The target was an ACT domain-containing protein from Xanthobacteraceae, and the binder was an antibody Fv, with its heavy chain marked H: and its light chain L:. The target's site posed a mixed chemical problem. Arginines and acidic residues lay side by side on its strands, next to greasy leucine, valine and proline surfaces, while a neighboring helix offered both charged and small nonpolar side chains. A binder had to pair the charges without giving up close nonpolar packing.

Structures and effects alike were computed, by comparing how a structure prediction model rated each interface; nothing was measured, and whether any of these designs really binds is unknown.

Target sequence: MAYRLRLEVHGVEAAIRALDLLHRLDVAMLELETARRDDGFLVHLSYEATGQDAARHIAVRIGQIVGVKTVELVPFPPRDDALPPAAAPTAALSARC

Starting Fv, heavy chain then light chain: VH: QVQLVESGGGVVQPGRSLRLSCAASGFTVRRYSMHWVRQAPGKGLEWVALIWSGDDYKYYADSVKGRFTISRDNSKNTVYLQVNTLRAEDTALYYCARFDVFVFGRDIKRKHYWGQGTLVTVSS VL: QSVLTQPPSVSAAPGQMVTISCSGSSSNSDSLLVSWYQHLPGTAPKLLIYDNNKRASGIPDRFSGSKSGTSVTLGITGLQTGDEADYYCGTFDLDPSTFVFGGGTKLTVL

The two are predicted to dock like this:
């Protein structure tokens, strides 16, 4: 199953720590998108997990990282009864690591 | 001060439609997952629908899937529930709510806000 | 879809303690996160407990939550007549993204 996180981070170093955590946990990362904000960065990150319980556990772990303001766990991919995103995000920068 | 105010309820015949509105103040609806919950007379709380924060993903309870549509107008800071093909069992007090359930962080304290509800009565 | 089971009613005298259980039928995982709500007559529901055992802002210490295995429990000590209400547990599923309430428990303070 694929899951998506929306991270609000203070700086790039917190995003790097989140990616490092996924790597150490041997979590398959699928997509990474970033957008600059006035007060930091917004990061969309998708990954694979065996189920929603494992996916939630990863989100909780990332939420404890210094420099991560918030983590929101969102559906990915959309279900049959869900609408797709309104516009395609800018995919200019795939994973920076 | 966060406030949610529902409107648009009323008495309608089966098979008819209503549009429920939830005007929010004190926060931006785009930033939060927004929900509708209903309570039929003498029954417990039943979750109805949600619209996801930031993205336009929408989810529904099986009892209303295909008949109800949740939507959001960010310019009016308002969430809607279009209730179509109404049945007697849809009679309920409909609440709008903000649930902080999938946001995590070191300093997050979860807050849930509810409106006072708008009554929908489906009567033949 | 998950089903949350609560007892339909509990009662006790002022000053006593009660517990209200909430158990899931579809997922018995260690990561179950339950919220508790108080629904007083004529008002909107109020969040008491989130994430199984964390009190919401402004909720007194006599309300507590705990999880043991697959069972989640709301505890209320020092019962007051104002605690007479309906109490709901709720949880959020991600696949599909749905929220589910328990059937509710009516607390009577005798």

Residues were numbered sequentially along each chain, not by an antibody scheme.

In the starting model, CDR-H3 ran along the target's strand residues 70 to 73 and reached its helix at Arg56, Ala59 and Val60. CDR-H2 covered the target's Arg6, Val74 and Pro75 and extended toward its C-terminal loop. The light chain sat over the target's Asp53, Arg56 and Leu73. Each mutant below was compared with the baseline, meaning the best design so far, and replaced it only if predicted to be better.

## L:Leu33 to isoleucine

The first mutation changed leucine 33 to isoleucine in CDR-L1, where the leucine packed against the target's Arg56. Predicted target affinity versus the baseline was similar, so the baseline stayed as it was. Isoleucine kept the contact with Arg56. The two side chains are equally large and equally nonpolar, which probably explains the tolerance, although several contacts elsewhere also shifted.

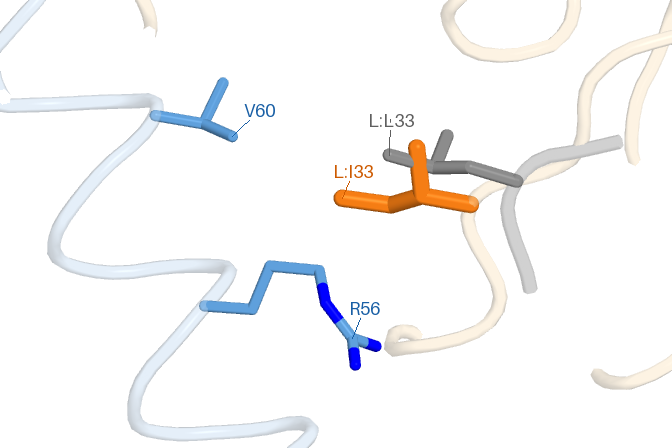
L:Leu33 (gray) was changed to isoleucine (orange), drawn with the target's Arg56 and Val60 (blue). Only one of the repeated predictions is pictured each time, with dashes for its possible hydrogen bonds; some don't hold up in repeat predictions, and the text doesn't count them.

## H:Arg31 to alanine

In CDR-H1, arginine 31 was changed to alanine. The arginine had formed a salt bridge with the target's Glu8. Benchmarked against the baseline, the mutant was predicted to rank equally for binding, and it was not carried forward. The salt bridge was gone, but the backbone of H:Ala31 now hydrogen-bonded to the target's Arg6. That new bond, with small packing gains elsewhere, may have offset the lost charge pair.

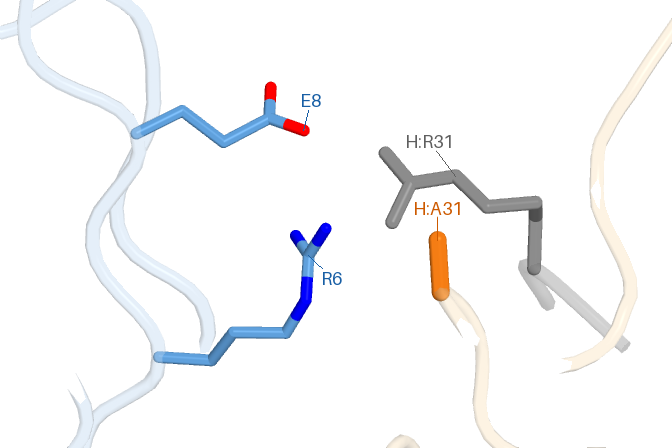
H:Arg31 was changed to alanine, drawn with the target's Arg6 and Glu8.

## H:Lys58 to tryptophan

Lysine 58 in CDR-H2 became tryptophan. The lysine had packed on the target's Leu83, toward the C-terminal end of the site. With tryptophan in place, predicted binding stayed level, and the baseline was kept. The large ring packed on the target's Pro84 instead of Leu83. One nonpolar contact had been exchanged for another, which fits the lack of change.

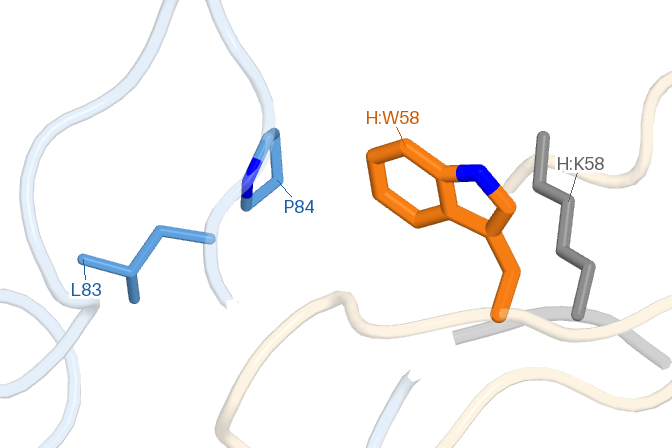
H:Lys58 was changed to tryptophan, drawn with the target's Leu83 and Pro84.

## H:Arg106 to phenylalanine

Arginine 106, in CDR-H3, was changed to phenylalanine. Its backbone had paired with the backbone of the target's Gly63, while its side chain hydrogen-bonded to the backbone of Gln64 and packed on that residue. Relative to the baseline, the mutation was predicted to be strongly detrimental to binding, and it was dropped. The model no longer placed the complex reliably, so no new contacts could be read. Phenylalanine cannot make the side-chain hydrogen bond, a likely part of the loss.

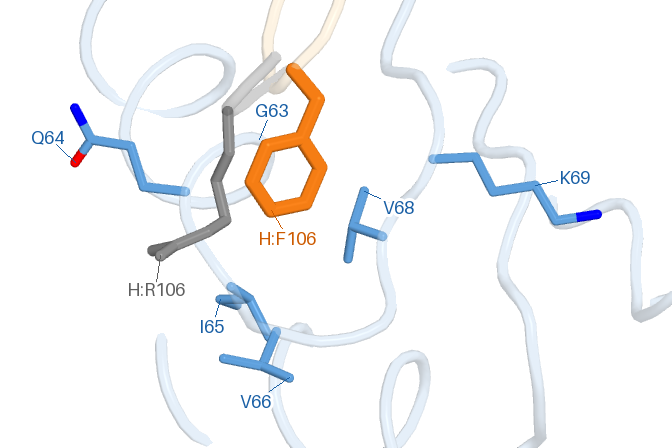
H:Arg106 was changed to phenylalanine, drawn with the target's Gly63, Gln64, Ile65, Val66, Val68 and Lys69.

## H:Lys58 to arginine

The same CDR-H2 lysine, which packed on the target's Leu83, was next changed to arginine. The mutant's predicted affinity for the target was similar to the baseline's, which remained in use. H:Arg58 held no lasting contact with the target. Since losing the lysine's contact cost nothing noticeable, this position probably contributed little.

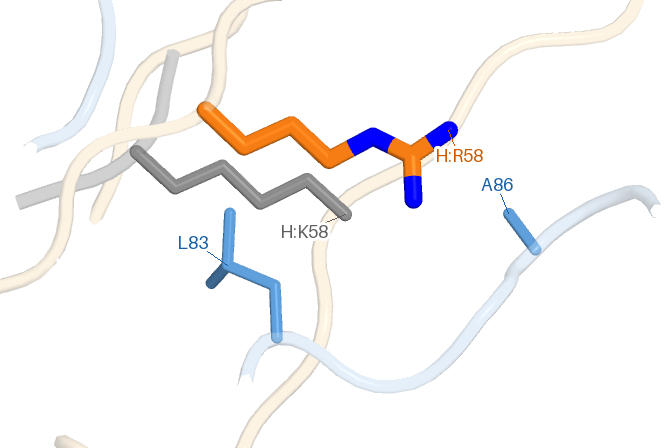
H:Lys58 was changed to arginine, drawn with the target's Leu83 and Ala86.

## L:Ser31 to asparagine

Serine 31 in CDR-L1 was changed to asparagine. The serine hydrogen-bonded to the target's Asp53 and packed on it, and its backbone hydrogen-bonded to the target's Arg56. Against the baseline, the mutant was predicted to rank equally, so the serine stayed. Asparagine kept both contacts with Asp53 but lost the backbone bond to Arg56. Both side chains are polar and uncharged, which probably let either one serve beside the aspartate.

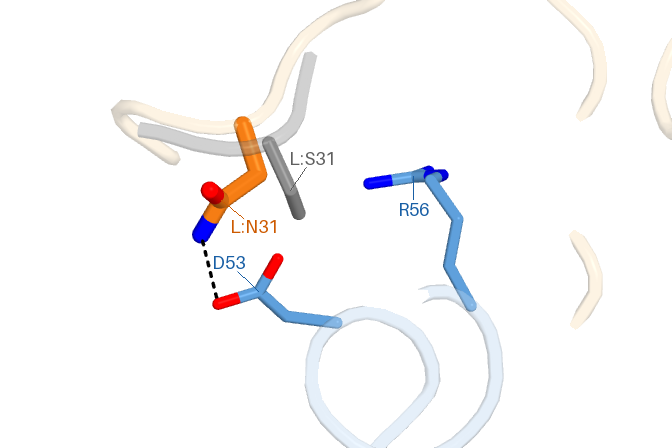
L:Ser31 was changed to asparagine, with the old binder laid onto the new pose and the target's Asp53 and Arg56 drawn.

## H:Asp56 to serine

Aspartate 56 in CDR-H2 was changed to serine. The aspartate had only grazed the target's Leu83. With serine in place, binding was predicted to hold level, and the baseline did not change. The serine made no stable contact of its own. An acidic side chain has little to offer a leucine, so removing its charge here would be expected to matter little.

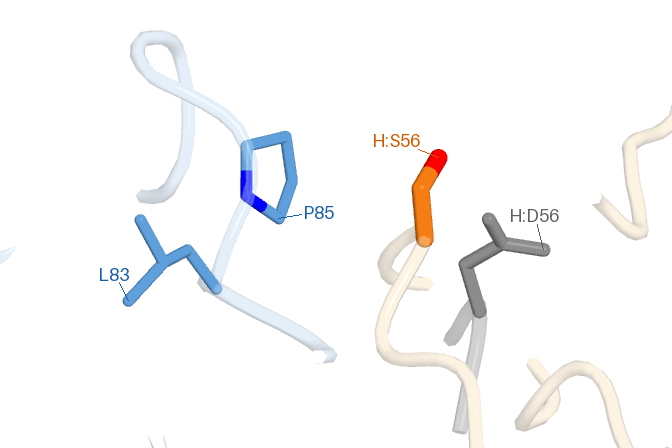
H:Asp56 was changed to serine, drawn with the target's Leu83 and Pro85.

## H:Gly54 to glutamate

Glycine 54, near the tip of CDR-H2, was changed to glutamate. The glycine had made only slight contact with the target's Arg6. Relative to the baseline, the mutation was predicted to be beneficial for binding, by a plain margin. H:Glu54 packed on Arg6 and formed a salt bridge with the target's Arg37. A negative side chain among the target's arginines is the likely reason. The glutamate was carried forward into the new baseline.

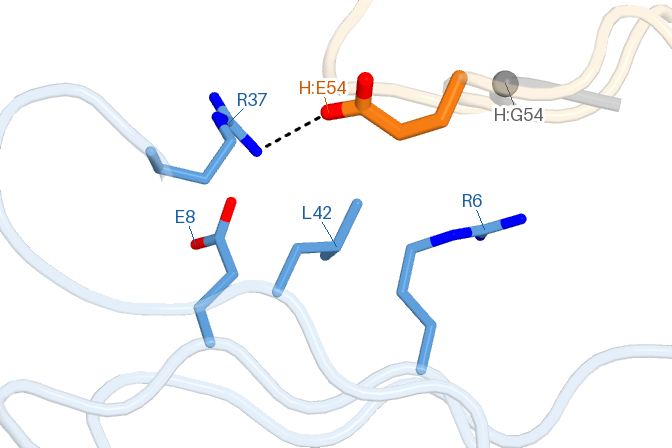
H:Gly54 was changed to glutamate, drawn with the target's Arg6, Glu8, Arg37 and Leu42.

## H:Phe102 to methionine

Phenylalanine 102 in CDR-H3 was changed to methionine. The ring packed on the target's Gln52 and Leu73, and the residue's backbone paired with that of Leu73. The mutant's predicted target affinity was much higher than the baseline's. Methionine kept the backbone pairing and the packing on Leu73 but gave up Gln52. These contacts do not account for so large a gain; a slimmer, more flexible nonpolar side chain may simply have suited Leu73 better. Methionine joined H:Glu54 in the baseline.

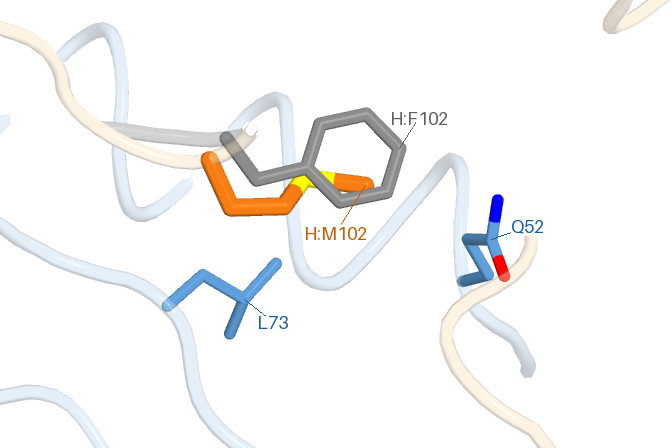
H:Phe102 was changed to methionine, with the old binder laid onto the new pose and the target's Gln52 and Leu73 drawn.

## H:Gly105 to leucine

Glycine 105 in CDR-H3 was changed to leucine. The glycine lay lightly against the target's Gly63, Gln64 and Lys69. Benchmarked against the baseline, the mutant was predicted to rank far lower for binding, and it was rejected. Leucine packed on the target's Thr70, but the whole pose moved and neighboring H:Arg106 lost its backbone pairing with Gly63. The added bulk probably did not fit where glycine had passed close to the target.

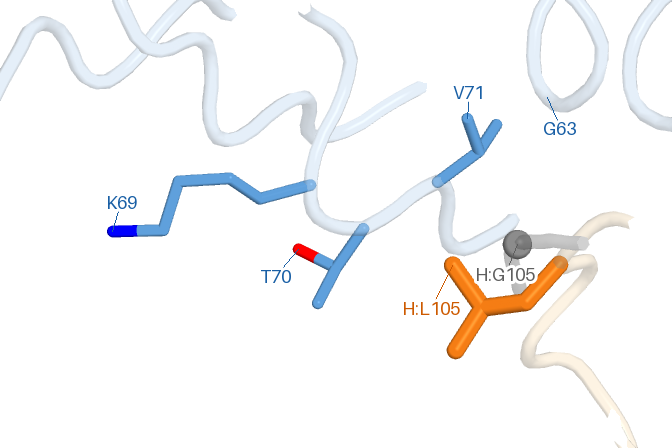
H:Gly105 was changed to leucine, drawn with the target's Gly63, Lys69, Thr70 and Val71.

## H:Tyr59 to leucine

Tyrosine 59 in CDR-H2 was changed to leucine. In the baseline, the tyrosine packed on the target's Ala82. With leucine in place, predicted binding fell, and the tyrosine was retained. Leucine managed only a faint contact with the target's Pro75, and H:Glu54 lost its packing on Arg6. The smaller side chain, lacking a ring, probably covered this surface less well.

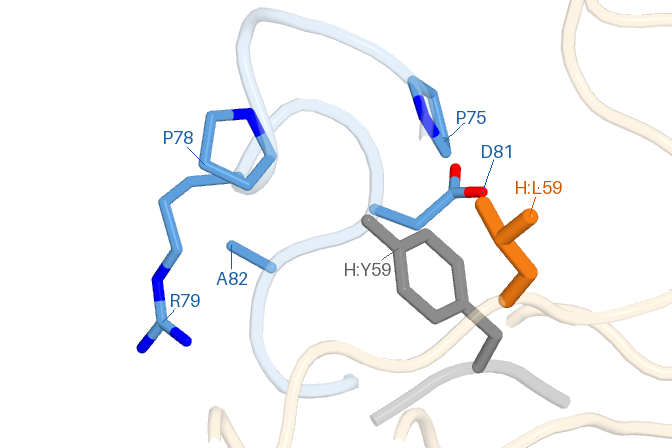
H:Tyr59 was changed to leucine, drawn with the target's Pro75, Pro78, Arg79, Asp81 and Ala82.

## H:Phe104 to isoleucine

Phenylalanine 104 in CDR-H3 was changed to isoleucine. Its ring packed on the target's Arg56, Ala59 and Val60, and its backbone paired with that of Val71. Relative to the baseline, the mutation was predicted to be severely detrimental to binding, so it went no further. Isoleucine kept the backbone pairing and the contacts with Ala59 and Val60, but lost Arg56, and the pose shifted. Isoleucine is smaller and has no aromatic ring, which probably left the helix less well covered.

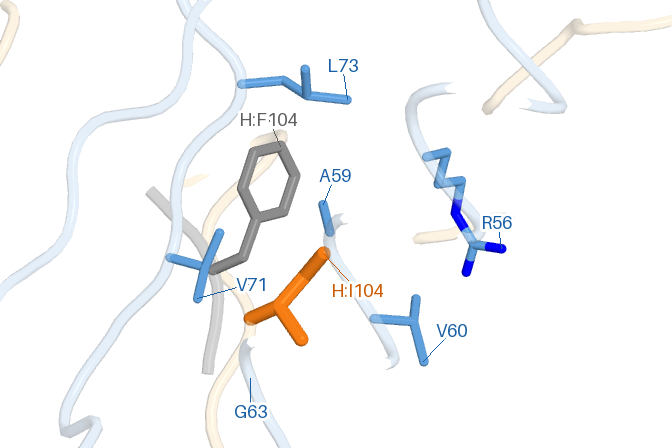
H:Phe104 was changed to isoleucine, drawn with the target's Arg56, Ala59, Val60, Gly63, Val71 and Leu73.

## H:Trp52 to isoleucine

Tryptophan 52 in CDR-H2 was changed to isoleucine. The tryptophan packed on the target's Glu72, Val74 and Pro75. The mutant's predicted affinity for the target was higher than the baseline's, a plain gain. Isoleucine still packed on Val74 and Pro75 but left Glu72, to which H:Ser33 now hydrogen-bonded. H:Arg31 also formed a salt bridge with Glu8. A compact nonpolar side chain may have served the valine and proline while leaving the acidic residue to polar partners. Isoleucine entered the baseline alongside H:Glu54 and H:Met102.

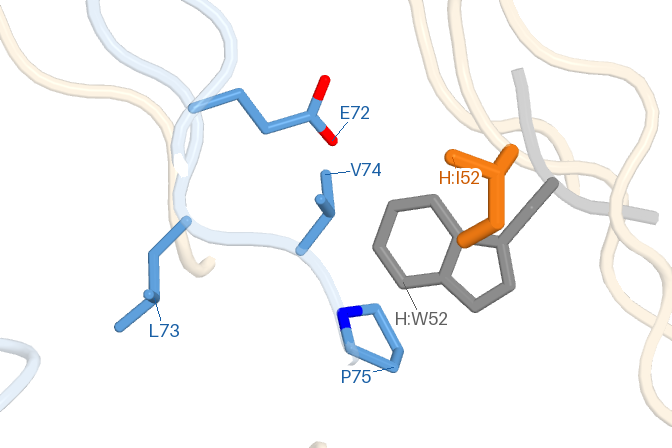
H:Trp52 was changed to isoleucine, drawn with the target's Glu72, Leu73, Val74 and Pro75.

## L:Leu94 to phenylalanine

Leucine 94 in CDR-L3 was changed to phenylalanine. The leucine packed on the target's Tyr3, Gln52, Leu73, Val74 and Pro75, and its backbone hydrogen-bonded to Gln52. Compared with the baseline, the mutant was predicted to rank lower for binding, and leucine was kept. Phenylalanine preserved every one of those contacts, so they do not explain the drop. The larger ring may have been a poorer fit in a crowded spot.

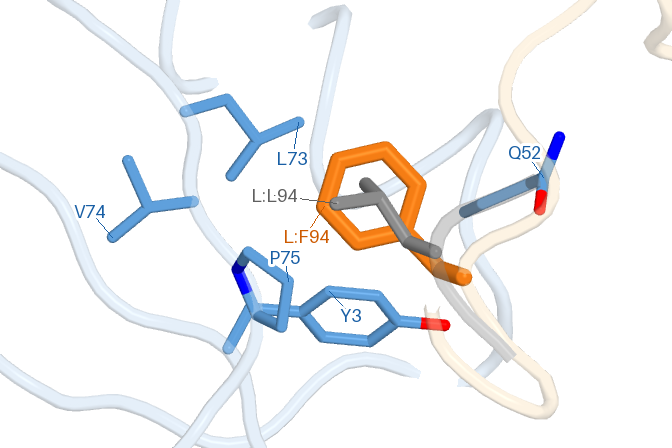
L:Leu94 was changed to phenylalanine, drawn with the target's Tyr3, Gln52, Leu73, Val74 and Pro75.

## H:Phe104 to tyrosine

Phenylalanine 104, still packed on the target's Arg56, Ala59 and Val60 with its backbone paired to Val71, was now changed to tyrosine. With tyrosine in place, binding was predicted to fall, and the baseline held. All of the residue's own contacts survived. The likeliest cost was the added polar hydroxyl near a largely nonpolar surface, though the contacts do not show this directly.

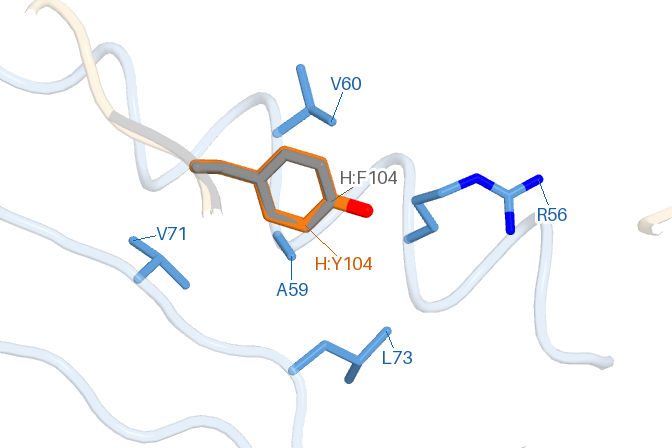
H:Phe104 was changed to tyrosine, drawn with the target's Arg56, Ala59, Val60, Val71 and Leu73.

## H:Tyr59 to phenylalanine

At CDR-H2 position 59, tyrosine was changed to phenylalanine. In the current baseline, the tyrosine packed on the target's Pro75. Relative to that baseline, the mutation was predicted to be neutral for binding, and tyrosine remained. Phenylalanine held Pro75 and also packed on Pro78. The ring was common to both residues, so the hydroxyl was probably dispensable.

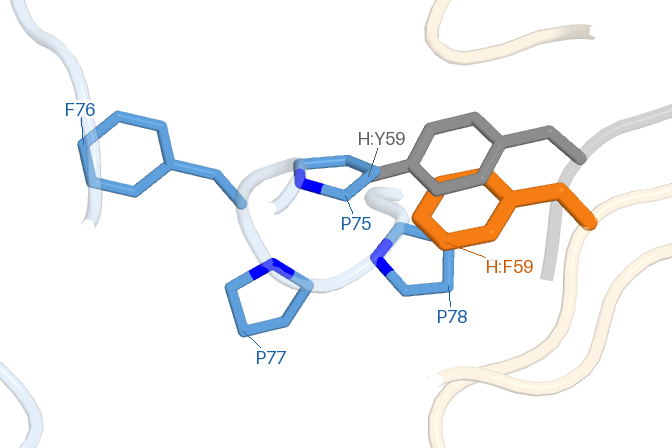
H:Tyr59 was changed to phenylalanine, drawn with the target's Pro75, Phe76, Pro77 and Pro78.

## H:Tyr59 to arginine

The same tyrosine, packed on the target's Pro75, was then changed to arginine. Predicted target affinity was lower than the baseline's, and the mutant was set aside. Arginine gained a salt bridge with the target's Asp81, a side-chain hydrogen bond to the backbone of Arg79, and packing on Pro78. Yet Pro75 was lost, as were packing contacts from H:Ile52, H:Ser53 and H:Glu54. The new polar contacts probably did not repay that lost packing.

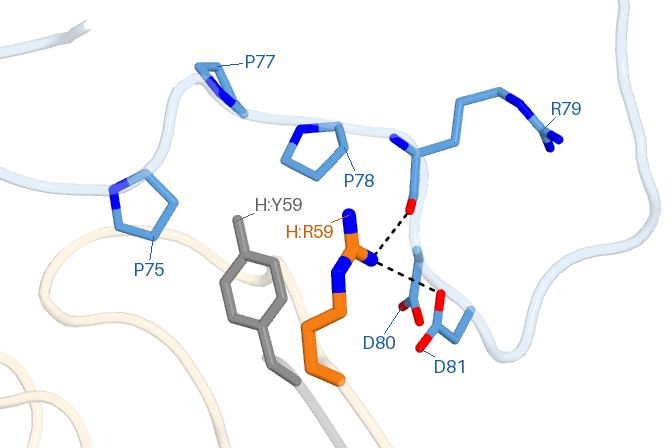
H:Tyr59 was changed to arginine, drawn with the target's Pro75, Pro77, Pro78, Arg79, Asp80 and Asp81.

## L:Leu94 to isoleucine

Leucine 94 in CDR-L3, with the same broad packing and backbone bond to the target's Gln52 as before, was changed to isoleucine. Measured against the baseline, the mutant was predicted to rank far lower, and leucine stayed. Isoleucine kept most of the contacts but lost Val74. Its bulk sits closer to the backbone than leucine's, which may have suited this spot poorly; one missing contact hardly explains so large a drop.

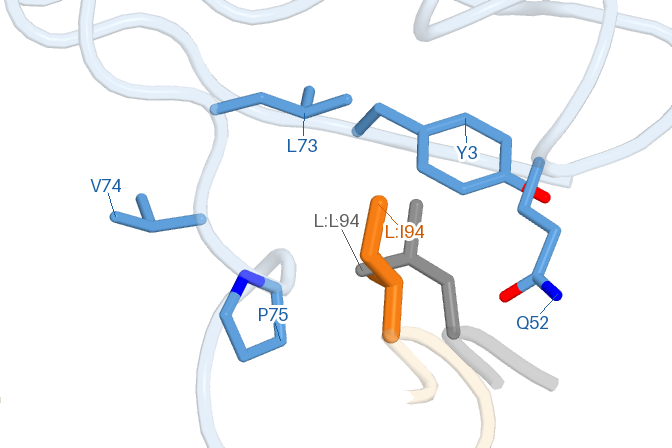
L:Leu94 was changed to isoleucine, drawn with the target's Tyr3, Gln52, Leu73, Val74 and Pro75.

## What this target wants from a binder

The overall best design carried H:Gly54 to glutamate, H:Phe102 to methionine and H:Trp52 to isoleucine. It was predicted to bind far better than the starting Fv.

Final Fv, heavy chain then light chain: VH: QVQLVESGGGVVQPGRSLRLSCAASGFTVRRYSMHWVRQAPGKGLEWVALIISEDDYKYYADSVKGRFTISRDNSKNTVYLQVNTLRAEDTALYYCARFDVMVFGRDIKRKHYWGQGTLVTVSS VL: QSVLTQPPSVSAAPGQMVTISCSGSSSNSDSLLVSWYQHLPGTAPKLLIYDNNKRASGIPDRFSGSKSGTSVTLGITGLQTGDEADYYCGTFDLDPSTFVFGGGTKLTVL

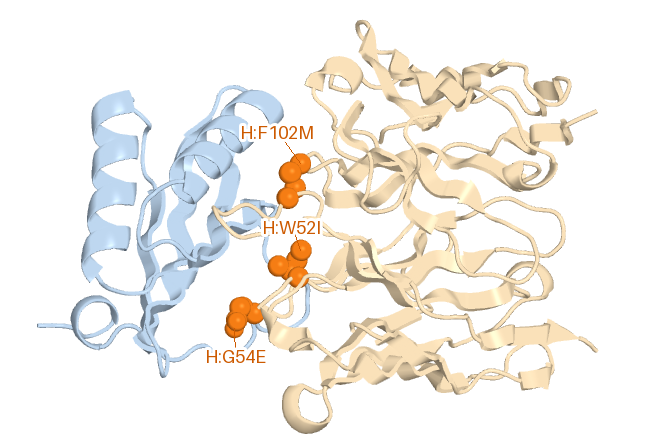
The whole final complex was drawn with the target in pale blue, the binder in pale orange and the changed side chains as orange spheres.

The predictions favored a CDR-H3 that lay close along the target's strand and helix. Position H:104 called for phenylalanine: isoleucine lost the ring and tyrosine added a hydroxyl, and both were predicted to be worse. H:102 favored methionine over phenylalanine against the target's Leu73. H:Gly105 and H:Arg106 were best left alone, since leucine and phenylalanine there were each predicted to be very costly.

In CDR-H2, an acidic side chain at H:54 suited the target's Arg6 and Arg37, and isoleucine at H:52 suited its Val74 and Pro75. H:59 favored an aromatic ring, with or without a hydroxyl, over leucine or arginine. On the light chain, L:94 favored leucine over both phenylalanine and isoleucine, for reasons the contacts only partly showed.

Other positions looked forgiving to the changes tried: H:31, H:56, H:58, L:31 and L:33. The predictions advised against adding bulk at H:105, putting a polar group on the ring at H:104, or trading nonpolar packing at H:59 for a new charge pair.